# Nanobody design against a UPF0102 protein

The target is UPF0102 protein UX10_C0037G0009 from Candidatus Magasanikbacteria.

Target sequence: MLGAYGENLAAEFLLRHGFQILARNFRARGAELDIIARKEDALYFVEVKTRSGVSYGAPESAIHYYKQQHMRFAAQIFLARNPSYADNEMHLSSVAVGVDSAARRVRLRFFRDLG

Starting nanobody, numbered sequentially rather than by an antibody scheme: QVQLQESGGGLVQAGGSLRLSCAASGIISDNYQMAWYRQTPGKQRERIAIILSKGGLEYVDSVKGRFTISRDDAKNTMYLQMNSLIPEDTAVYYCNLLLPESEESTFFWGRGTQVTVSS

Modelled complex:
Amino acid sequence: MLGAYGENLAAEFLLRHGFQILARNFRARGAELDIIARKEDALYFVEVKTRSGVSYGAPESAIHYYKQQHMRFAAQIFLARNPSYADNEMHLSSVAVGVDSAARRVRLRFFRDLG
Amino acid sequence: QVQLQESGGGLVQAGGSLRLSCAASGIISDNYQMAWYRQTPGKQRERIAIILSKGGLEYVDSVKGRFTISRDDAKNTMYLQMNSLIPEDTAVYYCNLLLPESEESTFFWGRGTQVTVSS
């Protein structure tokens, strides 16, 4: 499935940029996060958006207010379950994945902070 | 655009060896990573070996000691020497290049080459 492919590539992208993947497909009390990652003293709660073709826009502008609230809820549950990270800097983030199968090319952008 | 072309796949008996090549063209930066991935039907592609921008090498445990990744910068060609092959190594092998940039990173893929290891 395109979404699972994009998620795996987003995880690879983060790993190859020095992030540590703490969790994939985190689910708790109806909340979901695609990737939870750490780099240095910061945590990143990541939503992955995958699109085919050349148009993959700015995902932060496309992430709906309700989705961001869901991400915050999931992040709070994760932190409650992992109190050793309580003092870490936190970011709600996204990775935009643009798959161009004809060109055998995938473009990825990391948006550290959703606004 | 970066283009990648694999060669060297084929049928080999268990215990045998193959050498895969990946010729790269269109690279306009010296800051990139090249890797070999493999894929079996129904599964996602798995990175098995990588050459980092500074030349460091990493392997997944299942191929350590059997596979060697290398690069000839003069030819822009990456190699995967595969020794002591086992049937579990049967897969399509893909060449991959990651071009990291400040705002956007791009993965490029080859067409893939089939490796089949018979018992």

All structures and binding effects here are computed, not measured, and may be mistaken.

1. The Ala35Trp/Glu103Gln/Thr106Ile variant is predicted to bind far less tightly than the starting design, which remains the reference. In the binder's CDR3, neutral Gln103 gives up a salt bridge to target Arg109, while Ile106 keeps its contact with target Arg105 and adds Arg107. Bulky Trp35 in CDR1 only grazes target Glu12, and nearby binder Tyr37 loses its hydrogen bonds to target Glu12 and Arg16. Crowding or the lost charge could be responsible.

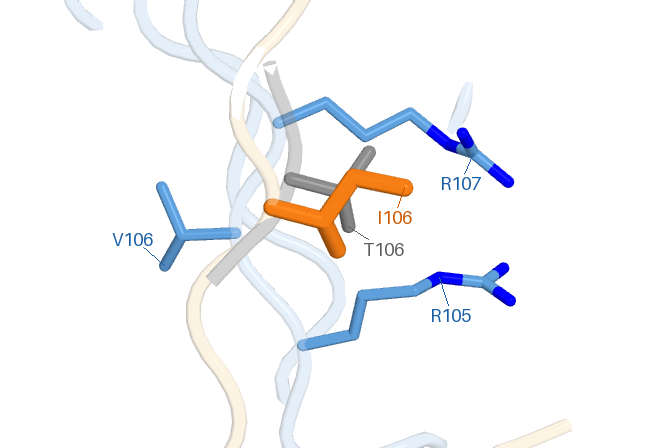
Thr106Ile beside target Arg105, Val106 and Arg107, with the old side chain gray, the new one orange and target residues blue. In every panel, a dashed line is a polar contact in that particular model; the text goes by what most predictions agree on, which may be fewer bonds.

2. With Gln33Ser/Asn96Met in place, predicted binding is stronger than for the reference. Binder Gln33 in CDR1 and Asn96 in CDR3 both hydrogen-bond to target Arg16, whereas neither replacement holds a lasting contact. Binder Gln44, in the framework, shifts from target Asn8 to Ala4 and Tyr5. The nanobody may settle differently, but the contacts do not clearly explain the gain. This candidate becomes the reference.

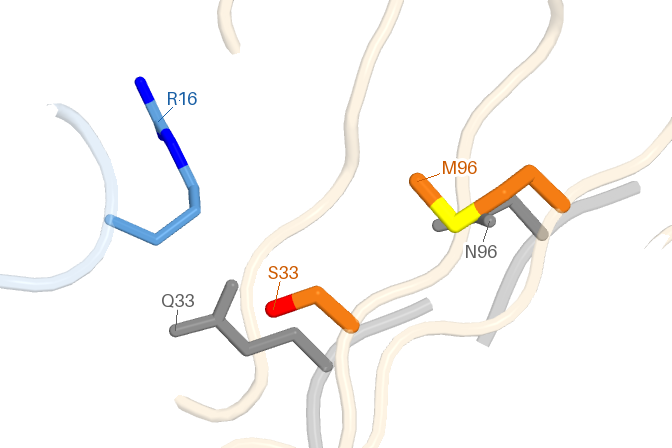
Gln33Ser/Asn96Met with target Arg16.

3. Flag on Phe107Leu/Phe108Tyr: a predicted affinity loss. Binder Phe107 in CDR3 lies against target Leu9, Glu12, Val106 and Leu108, and the smaller leucine keeps only Leu9 and Val106. Binder Tyr108 rests on target Arg105 as phenylalanine does, while salt bridges elsewhere to target Glu12 and Arg16 disappear. Poorer filling at 107 is a plausible cause, though it is not tested alone. The reference stays.

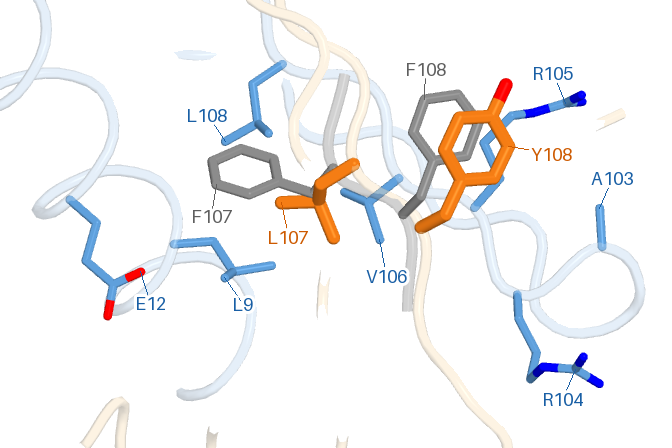
Phe107Leu/Phe108Tyr among target residues including Leu9, Glu12, Arg105, Val106 and Leu108.

4. The Ser105Gly/Phe107Leu/Phe108Asp mutant looks like a large step backward in the predictions and is set aside. In the reference, binder Ser105 and Phe107 pair backbone to backbone with target Leu108 and Val106, and binder Phe108 leans on target Arg105. The candidate cannot be placed reliably on the target, so there are no new contacts to interpret. Removing both aromatic rings may undermine this stretch of CDR3.

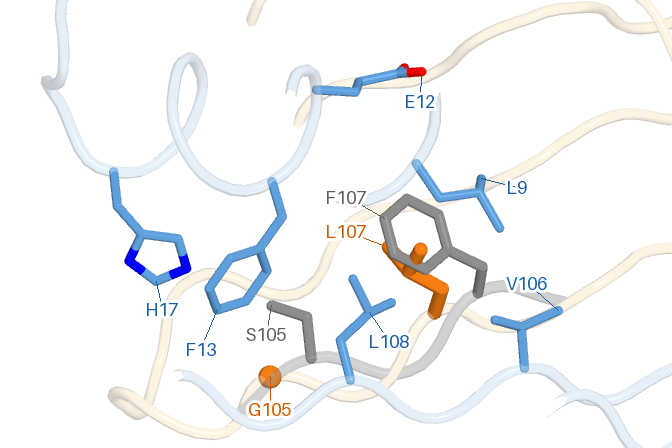
Phe107Leu and Ser105Gly with target residues including Leu9, Phe13, Val106 and Leu108.

5. The Ser102Asn variant shows no gain and no loss in predicted binding. Binder Ser102 in CDR3 only brushes target Phe13 and His17, and asparagine brushes just His17. Exchanging small polar residues at the interface's edge seems to matter little, and the reference is unchanged.

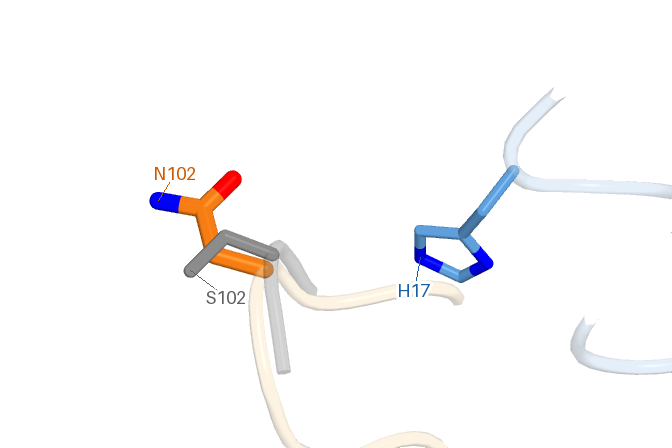
Ser102Asn near target His17.

6. The Phe108Pro variant is expected to bind far less tightly than the reference and is not kept. It removes the binder ring that lies against target Arg105, and no dependable bound arrangement emerges. Proline also restricts the backbone and lacks an amide hydrogen, so it may distort the segment that pairs with the target's strand.

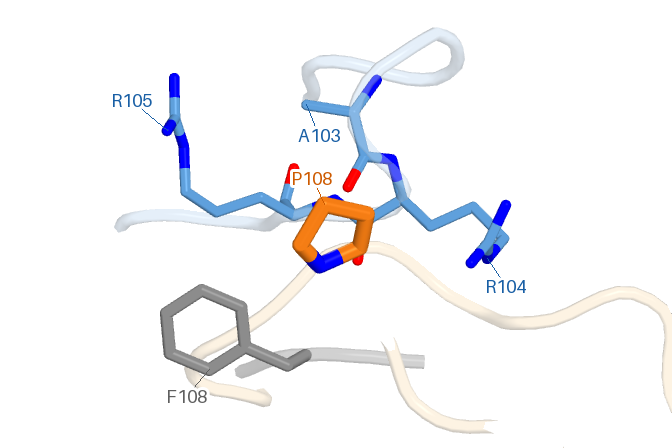
Phe108Pro, overlaid on the earlier design's pose, beside target Ala103, Arg104 and Arg105.

7. With Leu52Asn/Thr106Val in place, modelled binding is weaker than for the reference. Binder Leu52 in CDR2 sits against target Arg16, a contact that polar asparagine does not maintain. Binder Val106, similar in shape to threonine, still meets target Arg105. Lost nonpolar cover for the long Arg16 side chain may explain the result, although either substitution could contribute. Neither is carried forward.

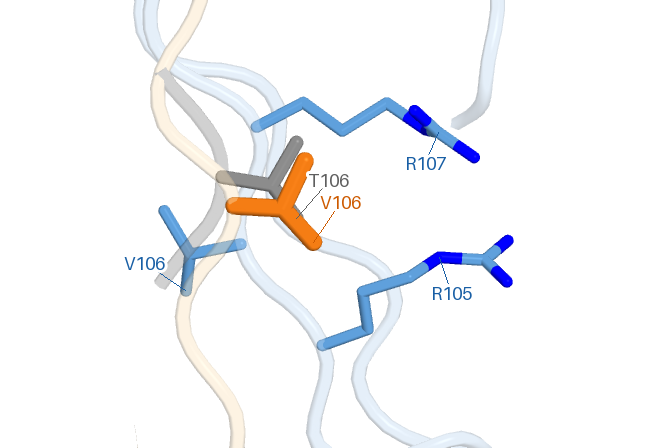
Thr106Val alongside target Arg105, Val106 and Arg107.

8. Flag on Glu103Val/Ser105Tyr: a large predicted affinity loss. Binder Val103 lacks the backbone hydrogen bond that Glu103 makes with target Phe110. Binder Tyr105 keeps serine's contacts with target Phe13 and Leu108 and adds packing and a hydrogen bond to His17, yet binder Gln44 comes away from target Tyr5. The large ring may fit only by displacing other parts of the interface. The reference holds.

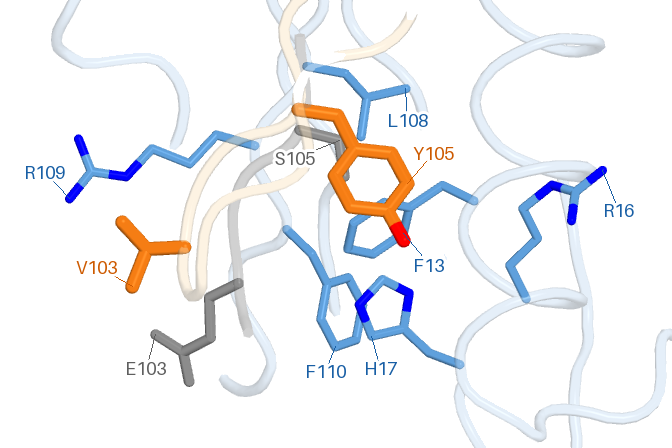
Glu103Val/Ser105Tyr with target residues including Phe13, His17, Leu108 and Phe110.

9. The Leu98Tyr mutant looks like an improvement in predicted binding. Binder Leu98 in CDR3 rests against target Arg16. Tyrosine preserves that contact and also hydrogen-bonds to target His17, so a ring with a polar tip appears to suit this end of the target's helix. Binder Ile50 and Phe107 gain contacts with target Arg16 and Phe13 respectively, although the backbone bond to target Phe110 is lost. The candidate becomes the reference.

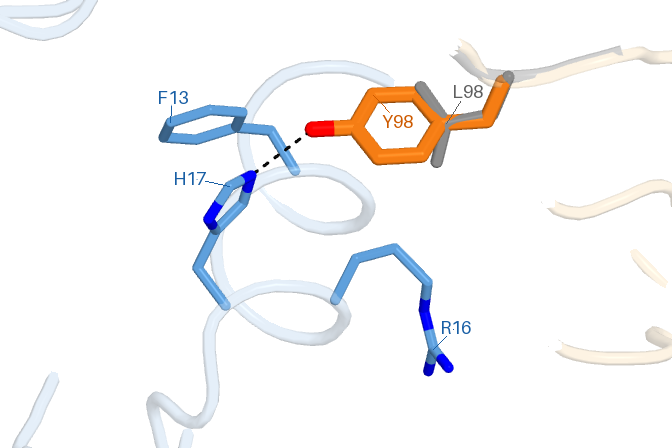
Leu98Tyr beside target Phe13, Arg16 and His17.

10. The Glu103Asp/Glu104Ala/Ser105Gly variant is a keeper, computed to bind better, and becomes the reference. Binder Asp103 restores the backbone bond to target Phe110. Binder Ala104 gives up glutamate's contacts with target Tyr56 and Arg107, but stays against Arg109 and bonds to His17 through its backbone. Binder Gly105 loses the contact with target Phe13 while still pairing with Leu108. Smaller side chains may let CDR3 seat more closely, but no single substitution can take the credit.

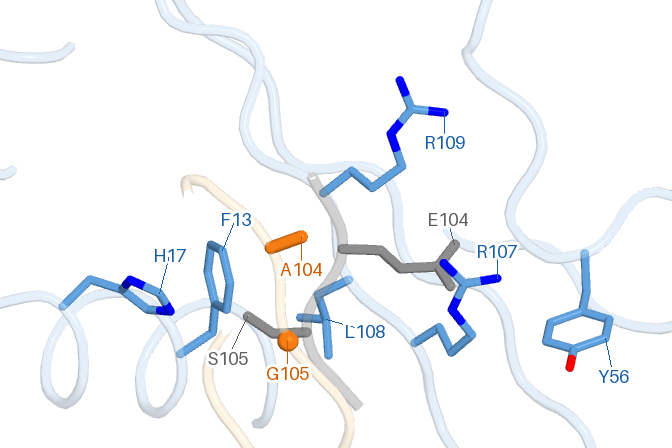
Glu104Ala and Ser105Gly with target Phe13, His17, Tyr56 and Arg107 to Arg109.

11. The Pro100Leu/Ala104Leu/Gly105Asp variant should, by prediction, bind far less tightly than the reference and is discarded. Binder Leu100 is as peripheral as proline, and Leu104 keeps target Arg109 but loses the backbone bond to His17. Binder Asp105 adds packing with target Phe13, a salt bridge to Arg16 and a hydrogen bond to His17. Meanwhile binder Gln44 leaves target Ala4 and Tyr5, suggesting that the added bulk shifts the nanobody at a cost the new bonds cannot repay.

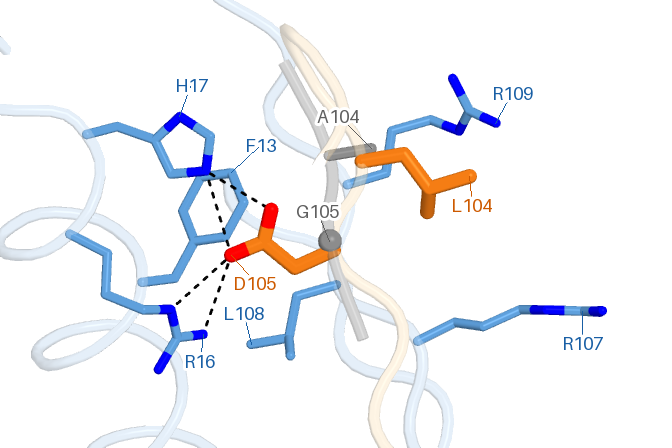
Gly105Asp and Ala104Leu with target residues including Phe13, Arg16, His17 and Arg109.

12. With Ser33Glu/Thr106Trp in place, predicted binding is about the same as for the reference, which stays. Binder Glu33 forms a salt bridge with target Arg16, which serine hardly reaches. Binder Trp106 adds target Val106 to threonine's contacts with Arg105 and Arg107. These gains may be offset elsewhere, as binder Leu52 leaves target Arg16 and binder Gln44 loses its bond to target Tyr5.

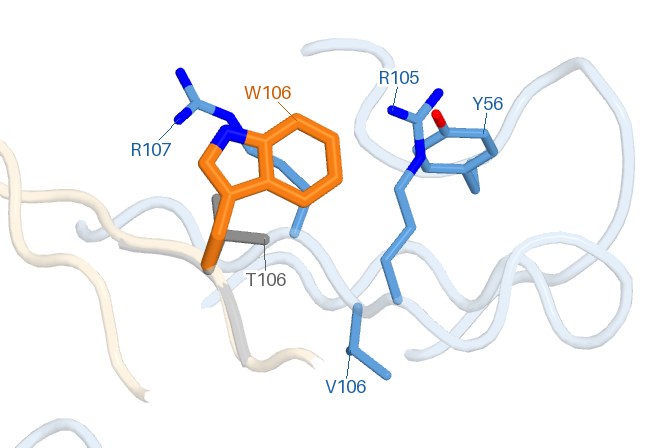
Thr106Trp with target Tyr56, Arg105, Val106 and Arg107.

13. Flag on Tyr98His/Pro100Gly/Ala104Phe: a computed drop in affinity. Binder His98 retains target Arg16 but lacks tyrosine's contacts with Phe13 and His17. Binder Phe104 stays on target Arg109 without alanine's backbone bond to His17. Binder Gly100, like proline, only skims target His17, though it may loosen the loop. A poorer hold on the helix is a reasonable reading, and the candidate is not kept.

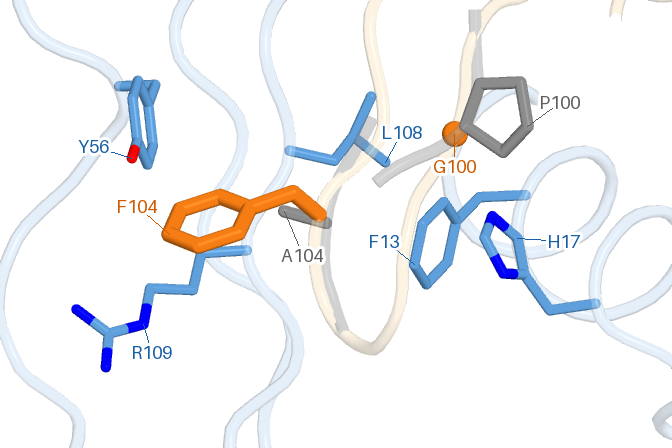
Ala104Phe and Pro100Gly with target Phe13, His17, Tyr56, Leu108 and Arg109.

14. The Gly105Phe mutant looks like a large step backward for predicted binding, so glycine stays. Binder Phe105 keeps the backbone bond to target Leu108 and adds contacts with Phe13 and His17. However, binder Gln44 loses contacts with target Ala4 and Tyr5, and binder Leu52 leaves target Arg16. This single substitution ties the loss to position 105, where a large side chain probably wedges against the helix.

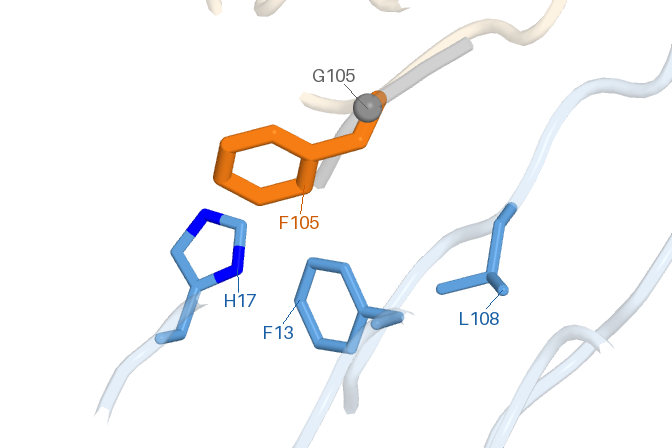
Gly105Phe beside target Phe13, His17 and Leu108.

15. The Tyr98Gln/Asp103His/Ala104Val variant is one to drop, with far worse predicted binding than the reference. Binder Gln98 scarcely reaches target Phe13 and Arg16 and lacks tyrosine's bond to His17. Binder His103 preserves backbone pairing with target Phe110, while binder Val104 keeps target Arg109 but loses the bond to His17. The losses at 98 and 104 resemble those of candidate 13, and removing a negative charge near the arginine-rich target strand may add to them.

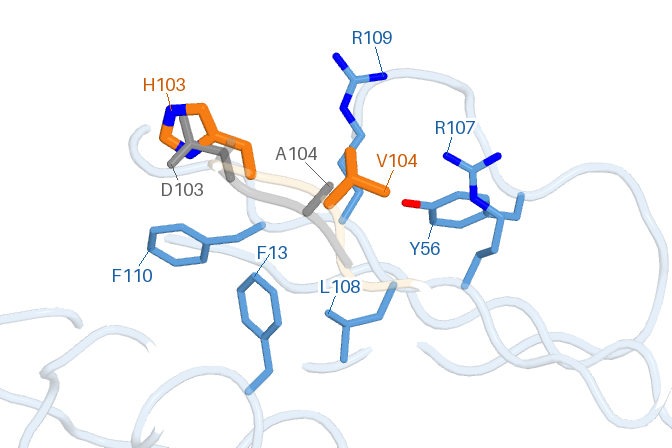
Ala104Val and Asp103His with target Phe13, Tyr56 and Arg107 to Phe110.

16. The Leu57Thr variant is expected to bind about as well as the reference. Neither residue at this CDR2 position of the binder stays in contact with the target, which probably explains why a smaller, more polar side chain changes so little. The substitution is not adopted.

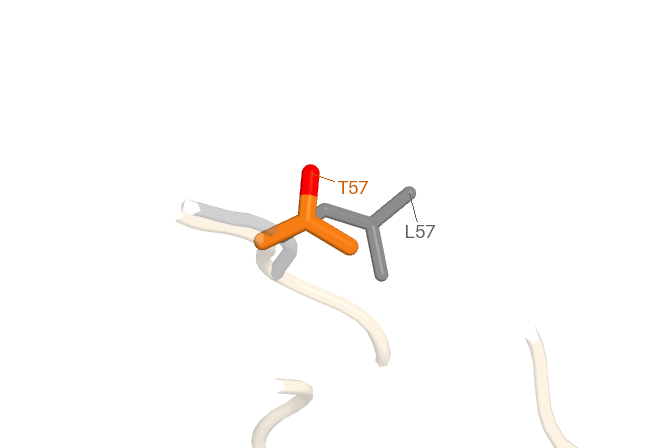
Leu57Thr, with no target residue near enough to be drawn.

17. With Phe107Asp in place, predicted binding is far weaker than for the reference. Binder Phe107 nestles among target Leu9, Glu12, Phe13 and Leu108. Aspartate keeps the backbone bond to target Val106 and gains a salt bridge to Arg16, but forfeits all that packing. A small charged group seems a poor substitute for a ring in this largely hydrophobic patch, and the reference stands.

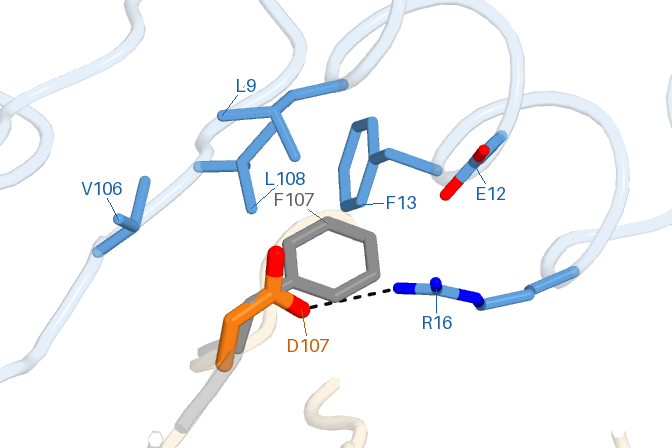
Phe107Asp among target Leu9, Glu12, Phe13, Arg16, Val106 and Leu108.

The best design overall is candidate 10, which carries Gln33Ser/Asn96Met/Leu98Tyr/Glu103Asp/Glu104Ala/Ser105Gly. It is predicted to bind far better than the starting nanobody, and its interface is modelled with confidence.

Final sequence: QVQLQESGGGLVQAGGSLRLSCAASGIISDNYSMAWYRQTPGKQRERIAIILSKGGLEYVDSVKGRFTISRDDAKNTMYLQMNSLIPEDTAVYYCMLYLPESDAGTFFWGRGTQVTVSS

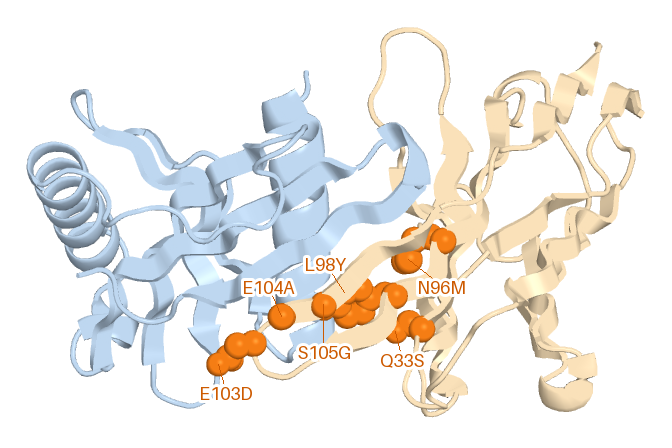
The final complex, with the target pale blue, the binder pale orange and side chains that differ from the start as orange spheres.

The predictions favor a binder that runs along the target's strand while covering the adjacent helix. Binder Asp103, Gly105, Phe107 and Trp109 pair through their backbones with target Phe110, Leu108, Val106 and Arg104 respectively. On the helix, binder Gln44 meets target Ala4 and Tyr5, binder Arg47 forms a salt bridge with target Glu12, and binder Ile50 and Leu52 cover target Arg16.

The favored binder side chains are phenylalanine at 107, filling the patch between helix and strand, and tyrosine at 98, spanning target Phe13, Arg16 and His17. Binder positions 103 to 105 do best with the compact Asp-Ala-Gly combination, and every improved design retains Phe108 against target Arg105. Binder positions 57 and 102 tolerate the changes tried, as do 33 and 106 in candidate 12.

The predictions argue against bulk at binder position 105, aspartate at 107 and proline at 108. Replacing Tyr98 or Leu52, or enlarging Ala104, also looks unfavorable, though that evidence comes only from combined substitutions. An extra salt bridge or hydrogen bond does not by itself signal better predicted binding, especially when it costs packing elsewhere.